Fitting a miniprotein to a DUF924 domain

A surface that mixes oily side chains with charged ones poses a chemical problem: a binder must cover the first without burying the second unpaired. The target, a DUF924 domain-containing protein from Gammaproteobacteria, offered such a surface, built from helices and loops.

Target sequence: MVFEKVNEILHFWFGTDKENFLSHSDKWWKTDPQFDEEVRKRFGEVHHLAAEGELAVWLNQPQSCLAYIILLDQFSRNMYRGTPLAFAQDPLAKAATFKGREHKLDKELNLIQRQFFYLPLEHSEEINDQKLCLVLMKQLVDEAAKDHPQWLKTMEQGFDFAKRHYDIILNFGRFPHRNEILERESTQEELLFLSLPHSNF

Starting binder, 76 residues: MEIDGVSGEDLFLALRTLPVLTQVAKRFGLNERADQVEFARRIAERPEIYSRFLEILAKGSDDETVERFVAYLRSL

Predicted structure:
């Protein structure tokens, strides 16, 4: 059943330990072909349903809205790395973030889950979405510092990455590193930006 | 940590590097943006010079880096 997939997505991404939502965090921010293949195998069909608009009912509850966002924002990237399809569902994921926030569904989630609820804003090429993402990720830091110190470092890392994404959009109006994938011509300044790597000689 | 398949640390360093190099270009009289970008590109194409820039940048503020790197370039 499609609602059984909600729990499967959340257990796959966060694990089953209700006291430790960081148990799978080592897989979230790196490329791993075996992990990507498992995502394709287990969630490819439900991803297709979401992309076709078939799972709108998931947007009505906190856990299913979060699963919908992860499916379209995160699993698209696992399934389609290096292709435009990795980004193709970002508008739907972002719309779910906005709709869920309108109904305060994010407020029913723990701080780790809320980071992922907001990631479609971090992935947006609209500066106002980036500004909102900064506000929301800072609020997570403040809540962790007050009430959940065990998660403070993780919230601070999320806020730092949000600042980095904001700075890129502020400077270029888009993510230059997507230009080749999306067949967008880079400006000369973007080409220079992309060629200035190697921070740790 | 990766951002869309690229190093987030590399992207962040580039965000800091580009403004500092364009300020260095201004010290050599390059006041048009296109000239500043070309100057930065030529620095980045010279590995020994670019490595020195990064060493200086890692150890100081952006303003300190401009002063020290200008001095280095003038010594060549």
């Amino acid at each position: 059943m499609v609602f059984e997939k909600v729990n499967e997505i959340l257990h796959f991404w966060f694990g089953t330990d209700k006291e430790n939502f960081l148990s799978h965090s080592d897989k979230w921010w790196k490329t791993d072909p075996q992990f990507d293949e498992e995502v394709r195998k287990r969630f490819g069909e439900v991803h297709h349903l979401a992309a076709e608009g078939e799972l709108a009912v998931w947007l009505n509850q906190p856990q299913s809205c979060l699963a919908y966002i992860i499916l379209l924002d995160q699993f698209s990237r696992n399934m389609y790395r290096g292709t435009p399809l990795a980004f193709a569902q970002d508008p739907l994921a972002k719309a779910a973030t906005f709709k869920g926030r309108e109904h305060k569904l994010d407020k029913e989630l723990n701080l780790i889950q809320r980071q992922f609820f907001y990631l479609p804003l971090e992935h947006s090429e609209e500066i106002n979405d980036q500004k909102l993402c900064l506000v929301l990720m800072k609020q997570l830091v403040d809540e962790a510092a007050k009430d959940h110190p065990q998660w403070l470092k993780t919230m601070e890392q999320g806020f730092d990455f949000a600042k980095r994404h904001y700075d890129i959009i502020l400077n270029f109006g888009r993510f230059p590193h997507r230009n080749e994938i999306l067949e967008r011509e880079s400006t000369q300044e973007e080409l220079l930006f992309l060629s200035l790597p190697h921070s740790n000689f | 940590m990766e951002i869309d398949g690229v190093s987030g640390e590399d992207l962040f360093l580039a965000l800091r590097t580009l403004p500092v190099l364009t300020q260095v270009a201004k010290r050599f009289g390059l006041n048009e943006r296109a000239d500043q970008v070309e100057f930065a590109r030529r620095i980045a194409e010279r590995p020994e010079i670019y490595s020195r820039f990064l060493e200086i940048l890692a150890k100081g503020s952006d303003d300190e880096t401009v002063e020290r790197f200008v001095a280095y370039l003038r010594s060549l």

All structures and binding effects here were computed, not measured. The binder initially met the target mainly through its N-terminal loop and first helix, with a few contacts from the second and third helices. Each trial mutated the best binder so far, called the parent.

The first trial modeled E9R, which appeared to impair binding. Glu9, in the first helix, had only grazed the target's Arg164. Reversing its charge may have introduced repulsion there, although the variant gave no reliable pose in which to check.

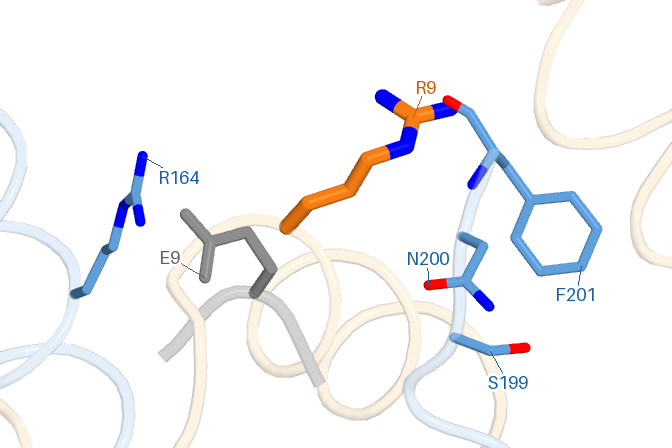
E9R near target Arg164 and Phe201, with the old side chain gray, the new one orange and target residues blue. Only one of the repeated predictions is pictured each time, with dashes for its possible hydrogen bonds; some don't hold up in repeat predictions, and the text doesn't count them.

Incorporating D4S was predicted to reduce affinity. Asp4, in the N-terminal loop, had formed salt bridges with the target's Arg77 and Arg178, hydrogen-bonded to His177 and rested against Phe87. Serine merely brushed target Trp29 and Phe201 in a shifted pose. A neutral hydroxyl probably could not replace a carboxylate anchored by two arginines.

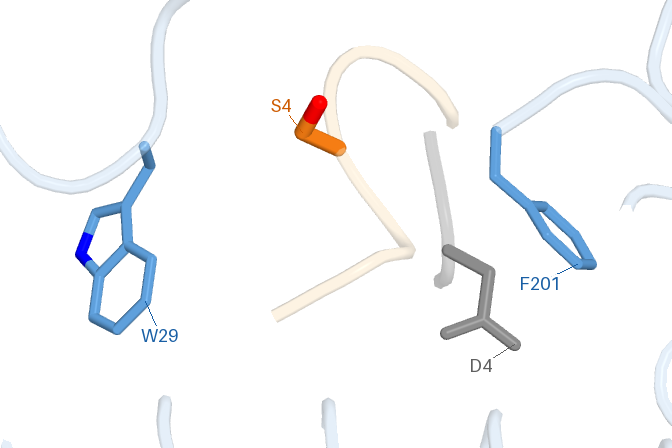
D4S with target Trp29 and Phe201, the old binder laid onto the new pose.

Carrying M1I, the binder was greatly impaired in predicted binding and could not be placed with confidence. Met1 had lain against the target's Phe161. Isoleucine is also hydrophobic but is shorter and branches near the backbone, so methionine's reach and flexibility may have mattered.

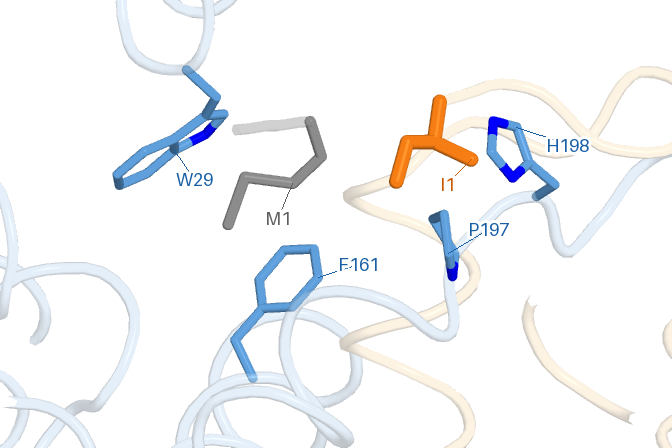
M1I with target Trp29 and Phe161, the variant laid onto the earlier pose.

According to the prediction, E9G with L11I made the binder much worse at holding the target, and no dependable pose emerged. Leu11, in the first helix, had nestled among target Ile168, His177 and Phe193. Isoleucine might have fitted that space poorly, or glycine at the peripheral position 9 might have loosened the helix.

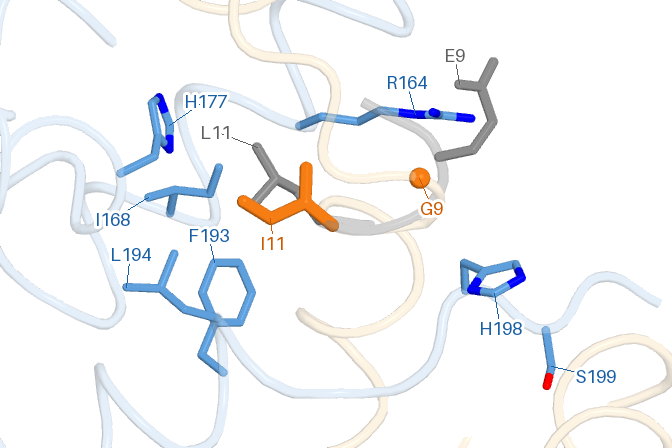
L11I and E9G near target Arg164, Ile168, His177 and Phe193.

The binder with Q23E and L54M outperformed the parent in predicted binding and replaced it. Position 23, in the first helix, had no lasting target contact before or after, and position 54, in the third, lost a faint one with target Phe201. Elsewhere, binder Leu13 and Val37 gained contacts with target His198 and Leu192, while Leu11 left Ile168. The mutated residues' own contacts did not explain the gain.

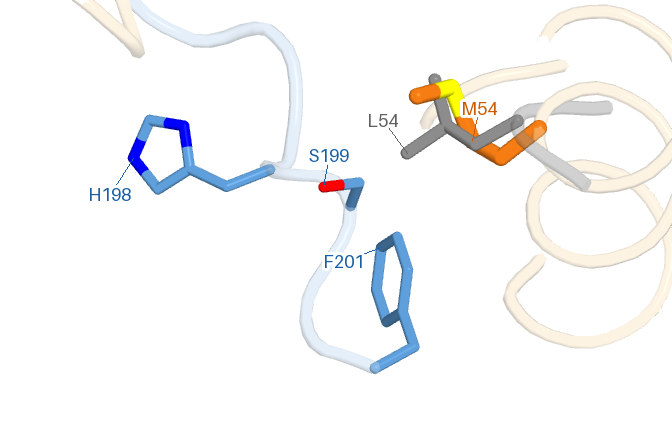
L54M near target His198, Ser199 and Phe201.

Swapping in L18P and R41K gave a far weaker predicted binder with no trustworthy pose. Leu18 had covered target Glu189, Leu192 and Phe193, while Arg41, in the second helix, had hydrogen-bonded to target Gln188. Proline lacks the amide hydrogen a helix needs, making it the likelier culprit, but lysine's contribution was not separated.

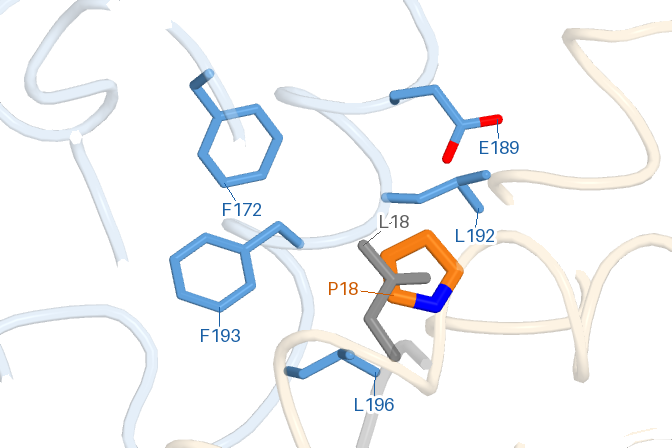
L18P near target Glu189, Leu192 and Phe193.

Modeled next was L15Q, which appeared to weaken binding. Leu15, in the first helix, had touched target Asp167, Ile168 and Phe193. Glutamine kept those neighbors and added a hydrogen bond to Asp167, while binder Tyr50 lost touch with target Phe201. The new bond perhaps failed to repay the cost of partly burying an amide in that geometry.

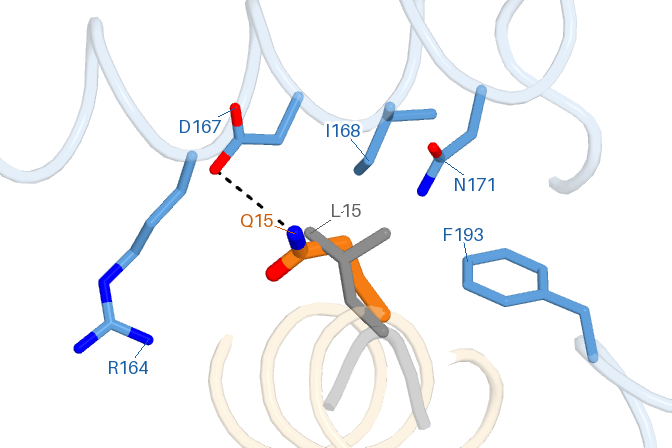
L15Q with target Asp167, Ile168 and Phe193.

Introducing L11Q was expected to cut affinity sharply, and the pose became uncertain. Leu11 had sat against the rings of target His177 and Phe193. Since this mutation came alone, it was good evidence that the spot suited a hydrocarbon better than a polar amide.

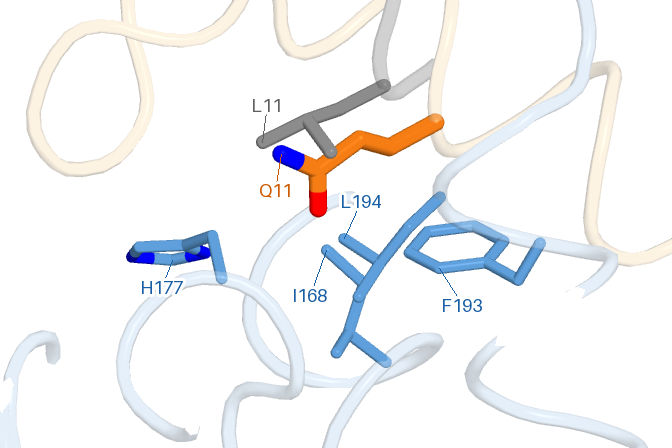
L11Q near target Ile168, His177 and Phe193.

With P19N, the binder was improved in predicted binding and became the parent. Pro19 had made no consistent target contact, and asparagine only skimmed the target's Asn171. However, binder Ala14 gained contact with target Pro197 and Leu15 with Asn171, although contacts with His198 and a hydrogen bond from binder Tyr50 were lost. Removing proline may have let the first helix settle more favorably.

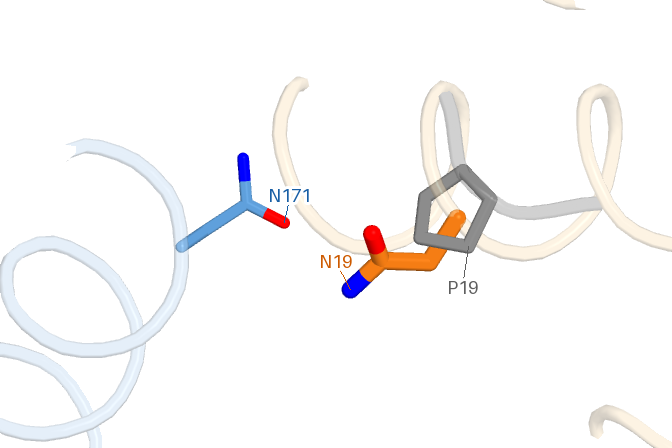
P19N beside target Asn171.

By prediction, A14Y with R46W left the binder far worse at holding the target, without a credible pose. Ala14 had faced target Phe193, Leu196 and Pro197, whereas Arg46, in a loop, had no regular partner on the target. Tyrosine plausibly crowded a space that fitted a methyl group, though the tryptophan could also have contributed.

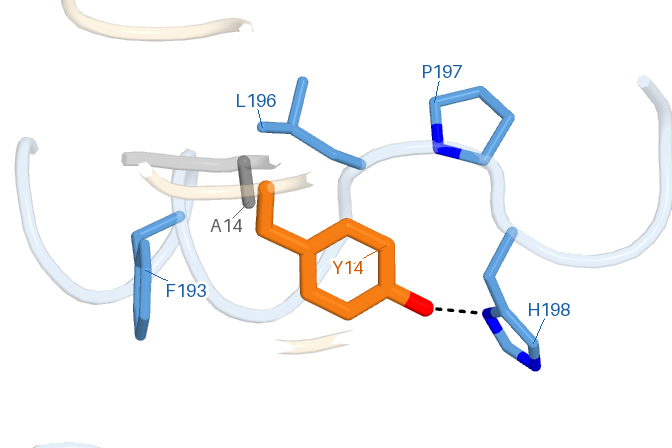
A14Y near target Phe193, Leu196 and Pro197.

The variant combining F12L and L15N fell far below the parent in predicted binding. Phe12, in the first helix, had spanned target Phe161, Arg164 and Ile168; leucine reached only Arg164. Asn15 hydrogen-bonded to target Asn171 and still touched Phe193, but gave up Leu15's contacts with Asp167, Ile168 and Phe172. Both mutations therefore shrank the covered surface.

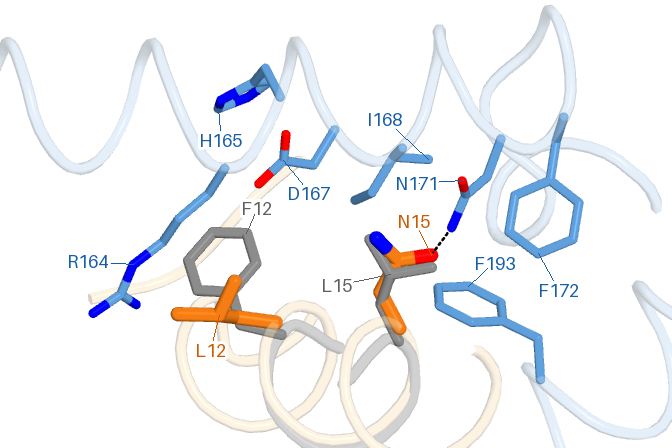
L15N and F12L near target Arg164, Ile168, Asn171 and Phe193.

Pairing L15N with T17I produced a stronger predicted binder, which was carried forward. Asn15 now hydrogen-bonded to both target Asn171 and the backbone of Asp167, while touching Ile168 and Phe193. Thr17 had met only target Leu196; isoleucine also reached Pro197, offering hydrocarbon to a nonpolar patch. Neither mutation could be credited alone. The previous trial shared L15N, so the difference lay in keeping Phe12, adding Ile17, or both.

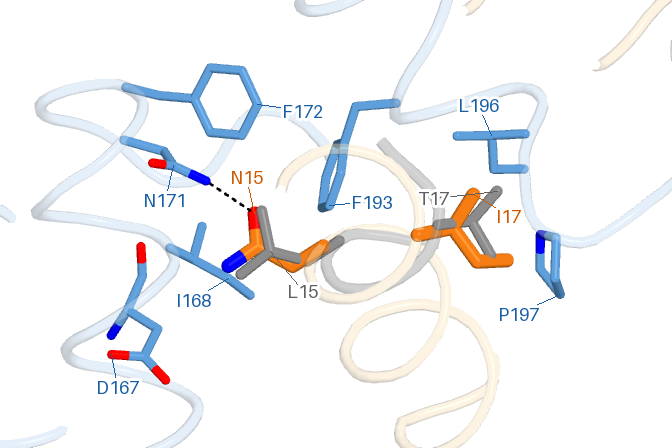
L15N and T17I with target Asp167, Asn171, Leu196 and Pro197.

When M1S and A14F were modeled, they appeared to impair binding severely. Ser1 traded methionine's contacts with target Trp29 and Phe161 for hydrogen bonds to Trp28 and Gln74. Phe14 touched more of the target than alanine had, adding Phe172 and Leu192, but the pose moved and binder Leu11 lost target His177. The ring may have gained those contacts by displacing the helix, though Ser1 could also have driven the shift.

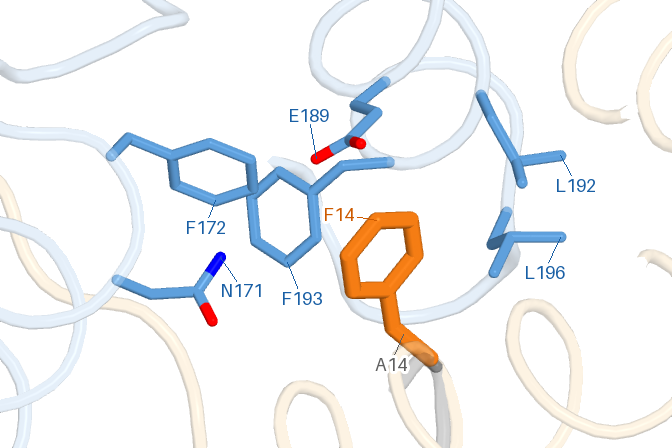
A14F with target Phe172, Leu192, Phe193 and Leu196, the old binder laid onto the new pose.

Incorporating E2R and Y50M was predicted to lower affinity. Glu2 had hydrogen-bonded to target Thr31 and, backbone to backbone, to Trp29; arginine simply leaned on Trp29. Tyr50, in the third helix, had covered target Leu196, Pro197 and Ser199 and hydrogen-bonded to the Pro197 backbone; methionine met only Phe201. The pose shifted, and either loss could have been responsible.

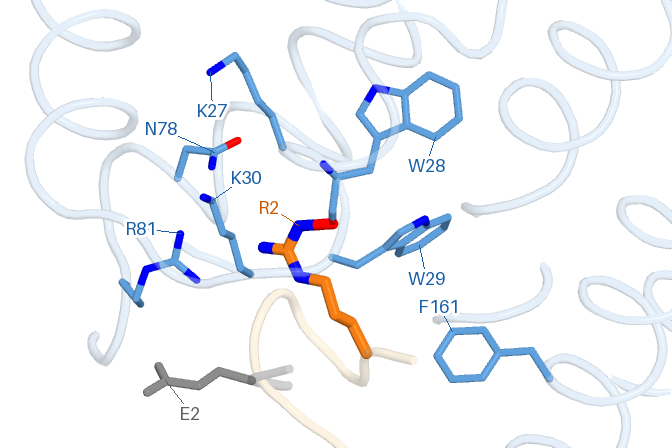
E2R near target Trp29 and Lys30, the old binder laid onto the new pose.

Bearing Y50L alone, the binder was heavily impaired in predicted binding. Leucine kept contact with target Pro197 but lost Leu196, Ser199 and the hydrogen bond. Tyrosine's broad ring and hydroxyl seemed to suit this loop, which offers both nonpolar surface and exposed backbone.

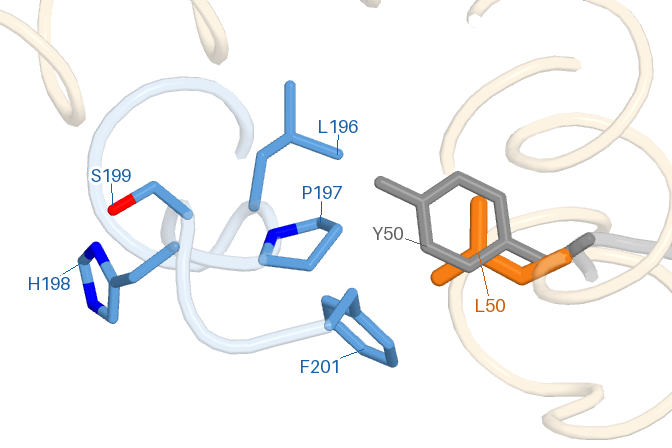
Y50L near target Leu196, Pro197 and Ser199.

According to the prediction, N15H with R41Y made the binder about as good as the parent, which was retained. His15 kept the hydrogen bond to target Asn171 and added contact with Phe172, but lost the bond to Asp167. Tyr41 stayed against target Leu192 and exchanged arginine's backbone hydrogen bond with Gln188 for contact with Phe201. Gains and losses may have canceled.

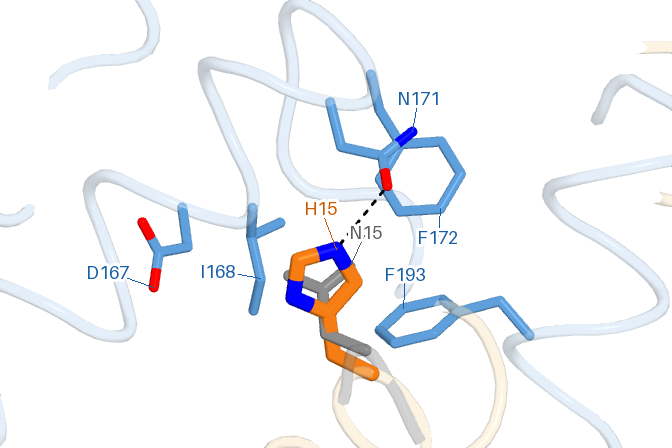
N15H with target Asp167, Asn171, Phe172 and Phe193.

The best design carried L15N, T17I, P19N, Q23E and L54M. It was predicted to bind far better than the starting binder, with a confidently modeled interface.

Final sequence: MEIDGVSGEDLFLANRILNVLTEVAKRFGLNERADQVEFARRIAERPEIYSRFMEILAKGSDDETVERFVAYLRSL

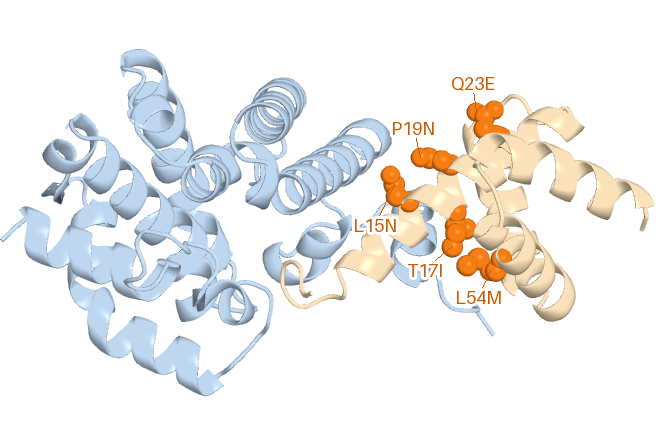
The final complex, with the target pale blue, the binder pale orange and side chains that differ from the start as orange spheres.

For this target, the predictions favor a binder with an aspartate at position 4, facing target Arg77 and Arg178, and a flexible methionine at 1, against target Trp29 and Phe161. They favor leucine at 11 beside target His177 and Phe193, and tyrosine at 50 on the loop around target Pro197. Paired mutations suggest, less firmly, keeping binder Glu2, an aromatic Phe12, a small Ala14 and Leu18, with a hydrophobic isoleucine at 17. Position 15 can take asparagine or histidine bonded to target Asn171, depending on the accompanying mutations, and position 19 prefers asparagine to proline.

The predictions argue against arginine at binder position 9, glutamine at 11 or 15, and aliphatic replacements for Tyr50, and probably against large rings at 14 and proline at 18. They also caution against judging a side chain by its new contacts alone, since an added hydrogen bond or a wider footprint sometimes came with weaker predicted binding.